An exposed phenylalanine sits on a helix of the target, a DUF86 domain-containing protein from the DPANN group, with hydrophobic and charged side chains around it. A 71-residue minibinder faces this site with two helices and the loop between them.

Target sequence: MENRVGDKTKEIDSYLEELESFLPESLEAYKKQLDKKAACERYFEKIVEAVVDLAFLIIKKKKLKSPDNDKHAFEILENSNLLSHELSERLQDAKSMRNIIAHEYGEIDDEKVFHAVTEELIPDTKKFLGVVG

Starting binder sequence: MKKLSKKEKEKLKEELRRLLRELNKEEWKLYKARVKIEENGGSEEDFEEIIKILEKIEEIYQKIKEVIKKL

In silico complex, binder last:
Amino acid sequence: MENRVGDKTKEIDSYLEELESFLPESLEAYKKQLDKKAACERYFEKIVEAVVDLAFLIIKKKKLKSPDNDKHAFEILENSNLLSHELSERLQDAKSMRNIIAHEYGEIDDEKVFHAVTEELIPDTKKFLGVVG
Amino acid sequence: MKKLSKKEKEKLKEELRRLLRELNKEEWKLYKARVKIEENGGSEEDFEEIIKILEKIEEIYQKIKEVIKKL
């Protein structure tokens, strides 16, 4: 009845736009801008959490098997042919990285975070929204 | 375009504050529920709880949007 999936999709789009608006142009610039590092880590967490929420909402809407945990949600979508194996694995990796960031604020390797944001999270999230939207 | 009285505007601001407090409460519930399944694995009951929280959060968001439109 209500378009919970659509609303969550719009939320994630907004986070992506915000993140892209302040993302430093290079790893070197990223390393020099402490406030941008904290913001990128925060948005990484926000986006991954919203993506997991979206996966849960899709599972409920399609009456699929209930997930045992956040990563299992992506496997369920993969097993239902809603996600490719590659995208499922990459979203599960994003969840793992989010957990690392949450436990190690400010102490994680800058290059790993910048790479995860620019080369993994942003493109993978956009691909996910394109597949489920 | 209809302008709000001071009393009407203040009533709407009070409702917005109530909704924001309710939203924060639900977001805290979601955080705790998410931590629980991450640490211990989730059951079907845990999944249904998370879904209820997500649906409630969206309901509160829609109410907030309606209040903001009136301000």

All structures and outcomes here are model predictions, and none has been checked by experiment. Each design is built on, and compared with, the best so far, called the working design. Mutated residues belong to the binder, and the partners they touch belong to the target.

## Position 47

Binder Phe47, on the second helix, packs against Phe56, Ile59, Lys60, Ser66 and Pro67. Can isoleucine stand in for it, as F47I?

The mutation is predicted to weaken binding, and the model finds no reliable placement for the binder. Isoleucine is hydrophobic too, but probably too small to span what the ring covers.

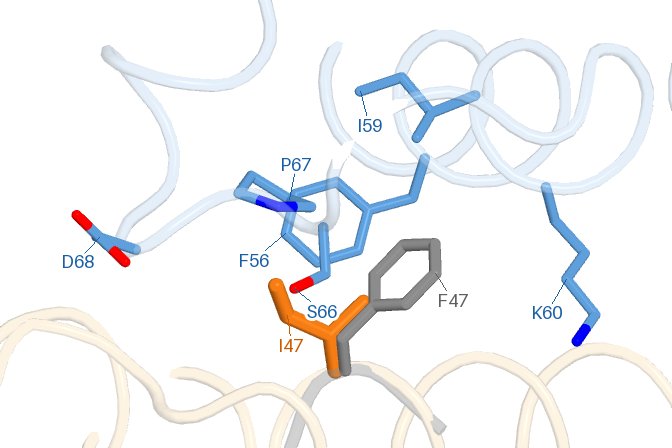
F47I, overlaid on the earlier pose near target Phe56, Ile59, Lys60 and Pro67, with the old side chain gray, the new one orange and target residues blue. These views use one predicted model apiece and draw its polar contacts as dashes; a bond that most other predictions lack is treated as absent in the text.

## Position 38

Binder Glu38, on the first helix, only grazes Lys95. What happens when E38R reverses its charge?

This design is less likely to bind, by the model, and its docking becomes uncertain. Arginine may be unwelcome near the positive Lys95, though so faint a contact is thin evidence.

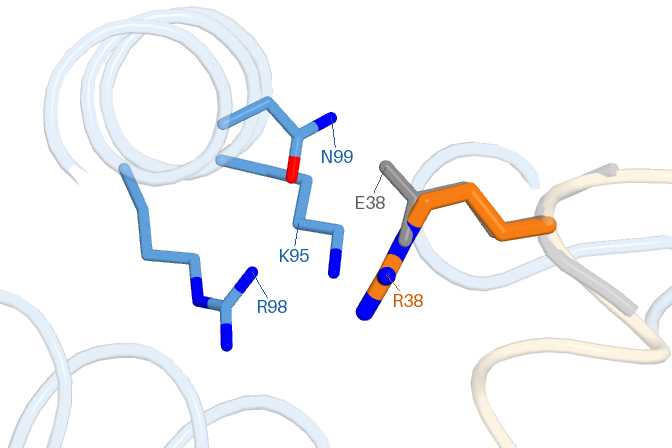
E38R, overlaid on the earlier pose near target Lys95, Arg98 and Asn99.

## Position 37

Binder Ile37 rests against Phe56 and Asn69. How does I37D fare?

Binding is predicted to weaken, and no dependable pose emerges. Aspartate likely removes hydrophobic cover from Phe56 while bringing negative charge toward the target's Asp68 and Asp70.

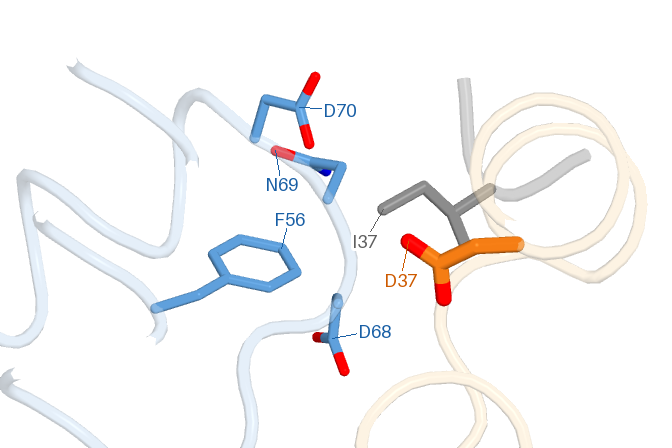
I37D beside target Phe56, Asp68, Asn69 and Asp70.

## Positions 48 and 50

Binder Glu48 forms a salt bridge with Lys60, and binder Ile50 packs against Phe56. What do E48L and I50M do together?

The pair is predicted to weaken binding, leaving the binder's placement in doubt. Leucine cannot form the salt bridge, and flexible methionine may fit the ring less well, but either mutation could be responsible.

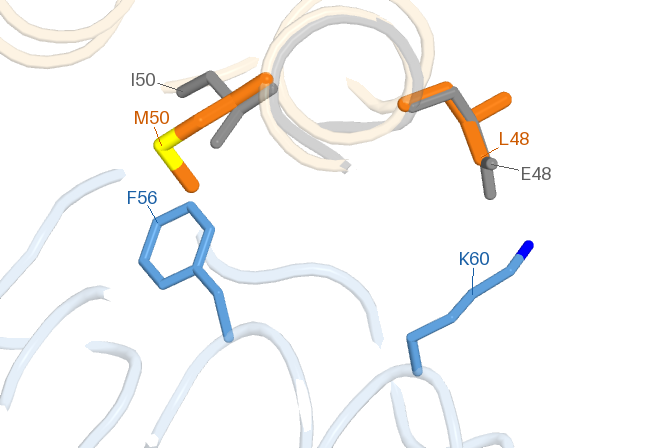
E48L and I50M, overlaid on the earlier pose near target Phe56 and Lys60.

## Position 54

Binder Leu54 lies against Asp53 and Leu57. Does moving its side-chain branch, with L54I, matter?

L54I is predicted to strengthen binding and joins the working design. Isoleucine keeps both contacts and also reaches Phe56, while binder Glu58 gains a salt bridge with Lys8. Branching nearer the backbone may seat the helix better, although the Phe56 contact does not persist in later designs.

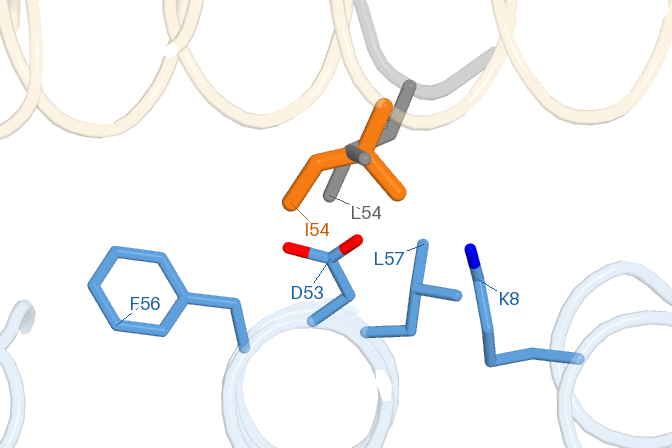
L54I among target Asp53, Phe56 and Leu57.

## Position 43

Binder Ser43, in the loop, just brushes Ser66. What comes of a large aromatic side chain here, with S43Y?

The design is far less likely to bind, by the model, and has no trustworthy pose. The old contact is too slight to explain this; tyrosine may disturb the turn between the binder's helices.

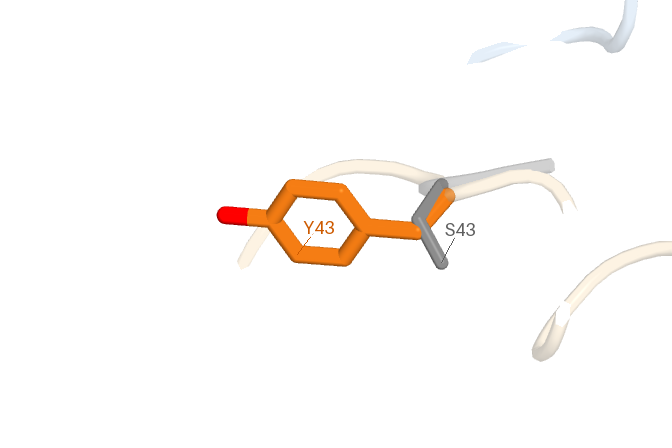
S43Y, with no target residue close enough to be drawn.

## Positions 61 and 62

Binder Tyr61 packs against Glu11, and binder Gln62 lightly touches Asp7. What is the effect of Y61Q with Q62M?

Together they are predicted to strengthen binding, and both are carried forward. Gln61 only skims Glu11 and Tyr15, and Met62 stays at the fringe of Asp7. These contacts do not explain the gain, and neither mutation can be credited alone.

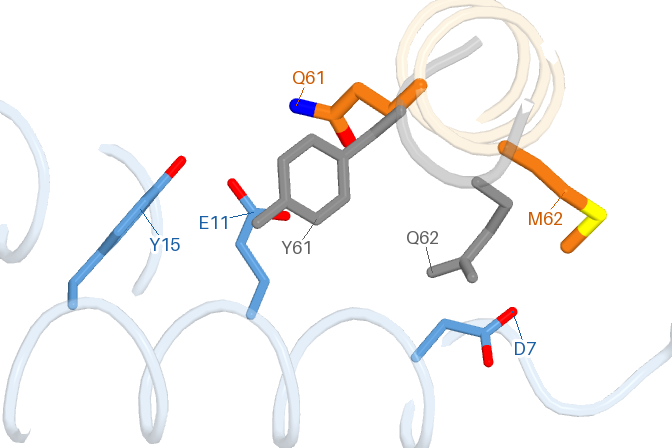
Y61Q and Q62M near target Asp7, Glu11 and Tyr15.

## Position 34

Binder Arg34 forms salt bridges with Asp53 and Asp70 and packs against Val52. Is R34K, which keeps the charge, an even trade?

It is predicted to weaken binding. Lysine retains both bridges but packs against Phe56 and Asp70 in place of Val52. Nearby, binder Glu38 loses a hydrogen bond to the Asp70 backbone, and binder Gly42 bonds differently to Asp68. This local rearrangement may account for the cost.

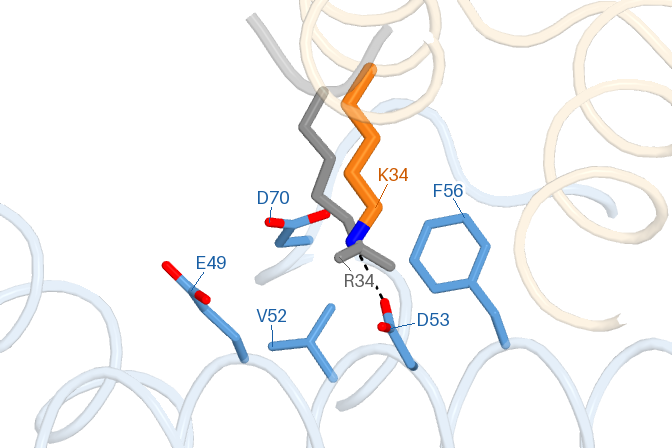
R34K among target Val52, Asp53, Phe56 and Asp70.

## Position 58

Binder Glu58 packs against Arg4 and Lys8 and forms a salt bridge with the latter, but lies close to the like-charged Asp7 and Glu11. How does E58K change things?

By the model, the design is less likely to bind. Lysine packs against Arg4 and Asp7 but loses Lys8. In this patch of mixed charges, reversal probably swaps one repulsion for another.

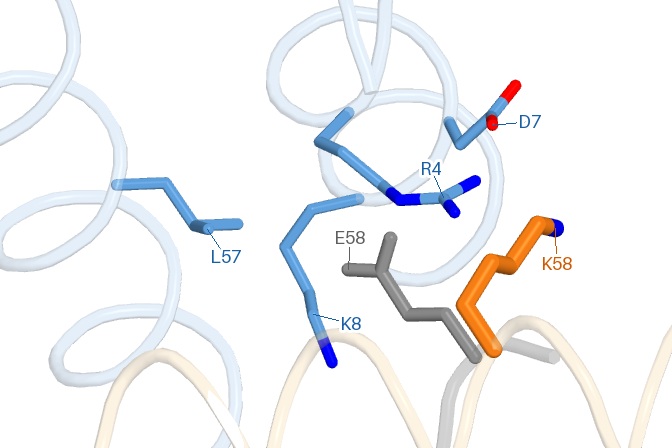
E58K near target Arg4, Asp7 and Lys8.

## Position 38 again

In the current working design, binder Glu38 hydrogen-bonds to the backbone of Asp70, despite their like charges. What does E38R do in this setting?

It is predicted to weaken binding greatly. Arginine loses that bond and merely grazes Asp68, while the hydrogen bond from binder Gly42 to Asp68 changes. Both tests suggest that glutamate fits here better than a long positive side chain, even with acidic neighbors.

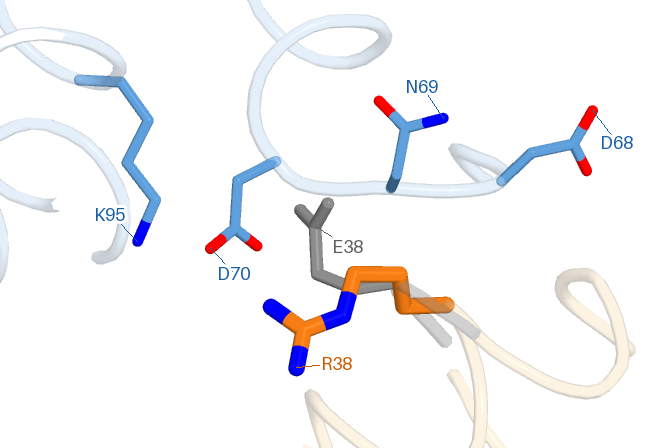
E38R near target Asp68, Asn69, Asp70 and Lys95.

## Position 58 again

Binder Glu58 still contacts Arg4 and Lys8, with Asp7 and Glu11 close by. How does arginine fare, as E58R?

Predicted binding weakens. Arginine makes only glancing contact with the two acidic residues and gives up the packing on Arg4 and Lys8, whose positive charges likely keep it away.

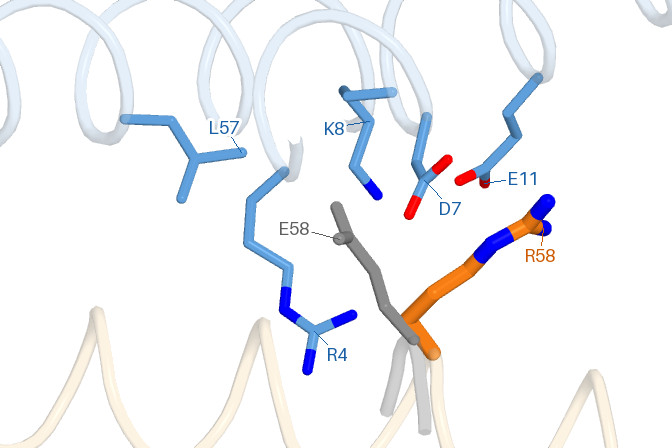
E58R near target Arg4, Asp7, Lys8 and Glu11.

## Another side chain at 58

What if E58L removes the charge of binder Glu58, the salt-bridge partner of Lys8 and neighbor of Arg4, Asp7 and Glu11?

The design is far more likely to bind, by the model, and becomes the working design. Leucine packs against Arg4, Asp7 and Lys8. It can probably rest on their hydrocarbon portions without repelling any of them, which seems to outweigh the lost bridge.

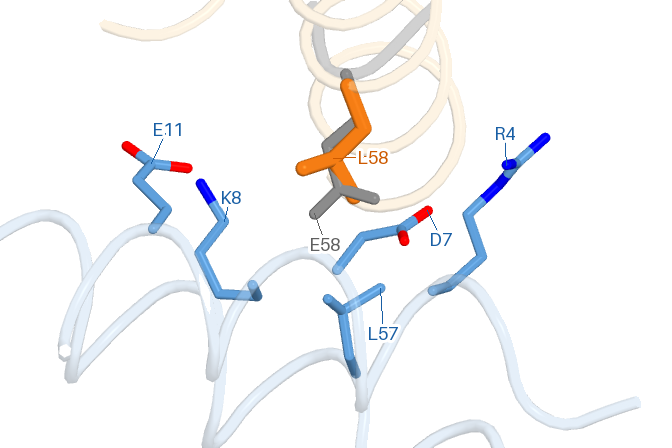
E58L among target Arg4, Asp7, Lys8 and Glu11.

## Position 17

Binder Arg17, on the first helix, has no lasting contact with the target. Does R17A make a difference?

Predicted binding is essentially unchanged, and the mutation is not kept. Alanine makes no steady contact either, and it suits a helix, so there is likely little to gain or lose.

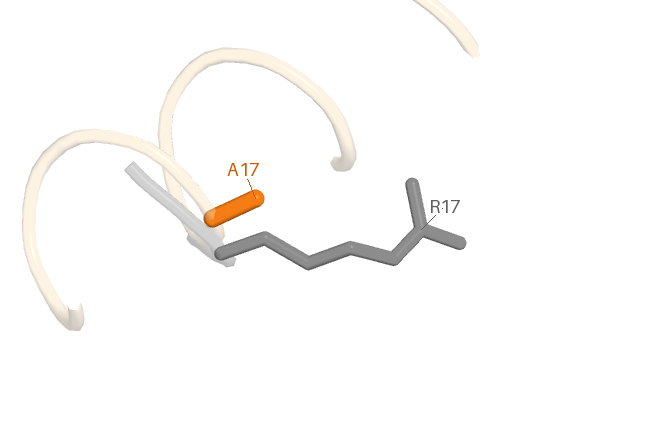
R17A, with no target residue near enough to show.

## Position 68

Binder Ile68, near the end of the second helix, also lacks a steady partner. What does I68K do?

The design is about as likely to bind as before, by the model, so isoleucine stays. Lysine also finds no partner, presumably because the position lies outside the interface.

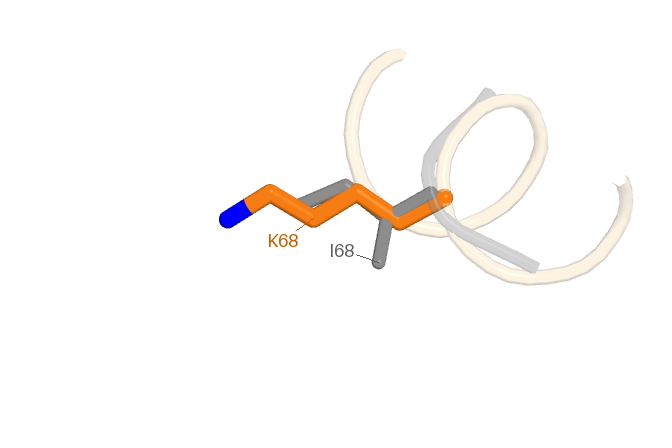
I68K, with no target residue within drawing range.

## Position 54 again

Binder Ile54 now packs against Asp53 and Leu57. How does a larger hydrophobic group fare, with I54F?

It is predicted to weaken binding sharply, and the model cannot place the binder with confidence. The space accepts leucine and favors isoleucine, but is probably too tight for a rigid ring.

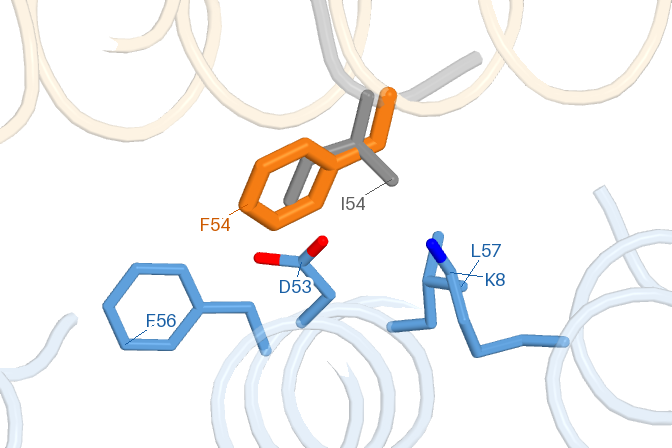
I54F beside target Asp53, Phe56 and Leu57.

## Positions 34 and 68

Binder Arg34 still touches Val52 and bridges Asp53 and Asp70, while binder Ile68 has no steady contact. What happens with R34K and I68K together?

Predicted binding holds about level, and neither is adopted. Binder Lys34 keeps both bridges and adds one with Glu49, while binder Glu38 again loses its hydrogen bond. The extra bridge may offset the cost seen earlier. However, the working design has since gained E58L, so the difference cannot be assigned to I68K, which remains out of contact.

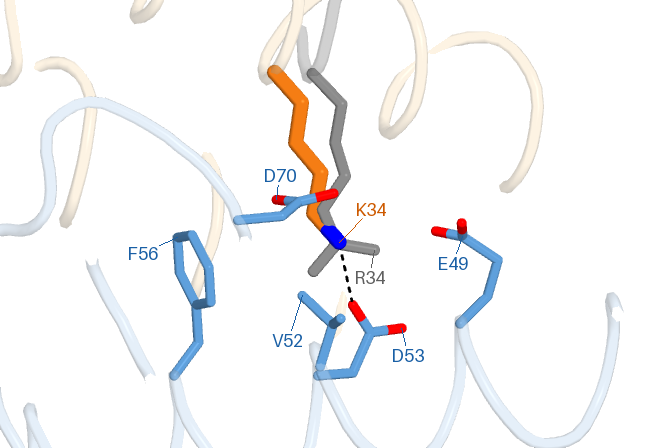
R34K near target Glu49, Val52, Asp53, Phe56 and Asp70.

## Position 55

Binder Glu55 makes light contact with Arg4 and Leu57. What follows from E55R?

The model makes this design less likely to bind. The new arginine packs against Arg4, so the closer contact probably comes at the price of bringing two positive charges together.

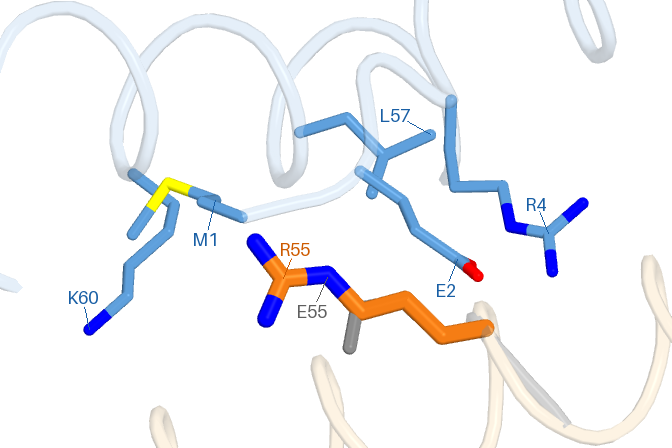
E55R near target Arg4, Leu57 and Lys60.

## Position 51

Binder Ile51 nestles against Phe56, Leu57 and Lys60. What does a polar side chain do here, with I51Q?

A large weakening of binding is predicted. Glutamine still touches Phe56 and Lys60 and adds a hydrogen bond to the Phe56 backbone, but loses Leu57. That bond likely cannot repay the cost of burying a polar group in a hydrophobic spot.

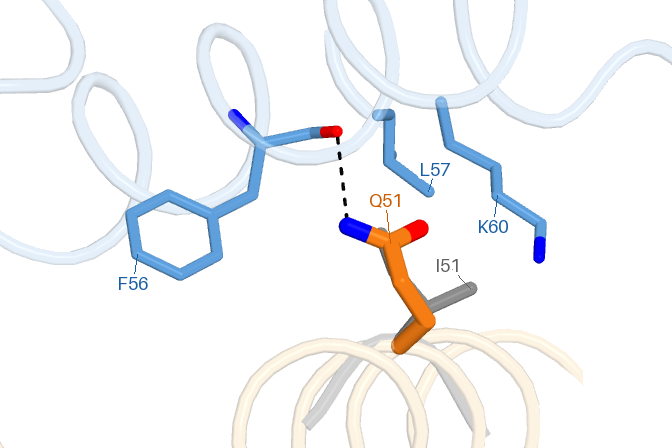
I51Q among target Phe56, Leu57 and Lys60.

## Positions 48 and 68

Binder Glu48 pairs with Lys60, and binder Ile68 has no regular partner. What is the result of E48D with I68K?

Predicted binding stays much the same, and the working design stands. The shorter aspartate preserves the salt bridge, and binder Lys68 again makes no steady contact. Charge appears to matter more than length at position 48.

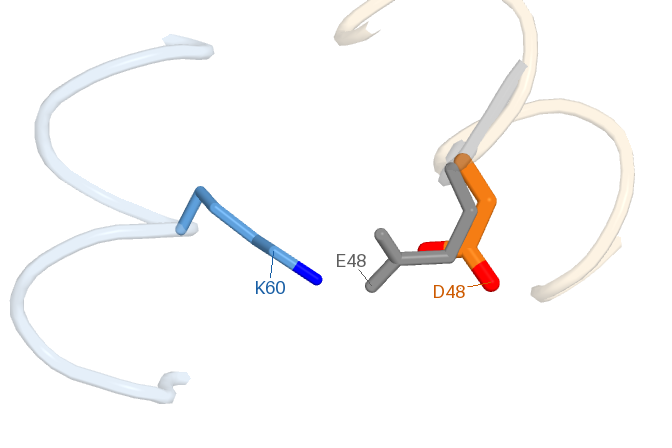
E48D beside target Lys60.

## What the target wants

The best design overall carries L54I, E58L, Y61Q and Q62M. It is far more likely to bind than the starting design, by the model, and its interface is predicted with confidence.

Final binder sequence: MKKLSKKEKEKLKEELRRLLRELNKEEWKLYKARVKIEENGGSEEDFEEIIKIIEKILEIQMKIKEVIKKL

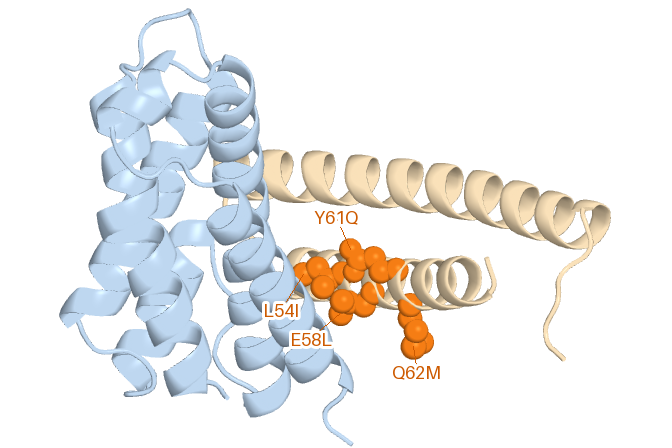
The final complex, with the target pale blue, the binder pale orange and side chains that differ from the start as orange spheres.

The predictions favor a closely fitted hydrophobic center around target Phe56 and Leu57: a broad aromatic ring at binder position 47 and isoleucines at 37, 50, 51 and 54. At 58 they favor uncharged leucine against the mixed charges of target Arg4, Asp7 and Lys8. Binder Gln61 and Met62 are supported only as a pair.

Around that center, the model favors a positive residue at binder 34, with arginine the safer choice, for target Asp53 and Asp70, and an acidic one at 48 for target Lys60. Binder Glu38 and Gly42 hydrogen-bond to the backbone of target Asp70 and Asp68, respectively, and binder Glu59 forms a salt bridge with target Arg4. Binder positions 17 and 68 tolerate the changes tried.

The predictions argue against polar or charged side chains at binder 37 and 51, a smaller one at 47, bulky rings at 43 and 54, and positive charges at 38, 55 and 58.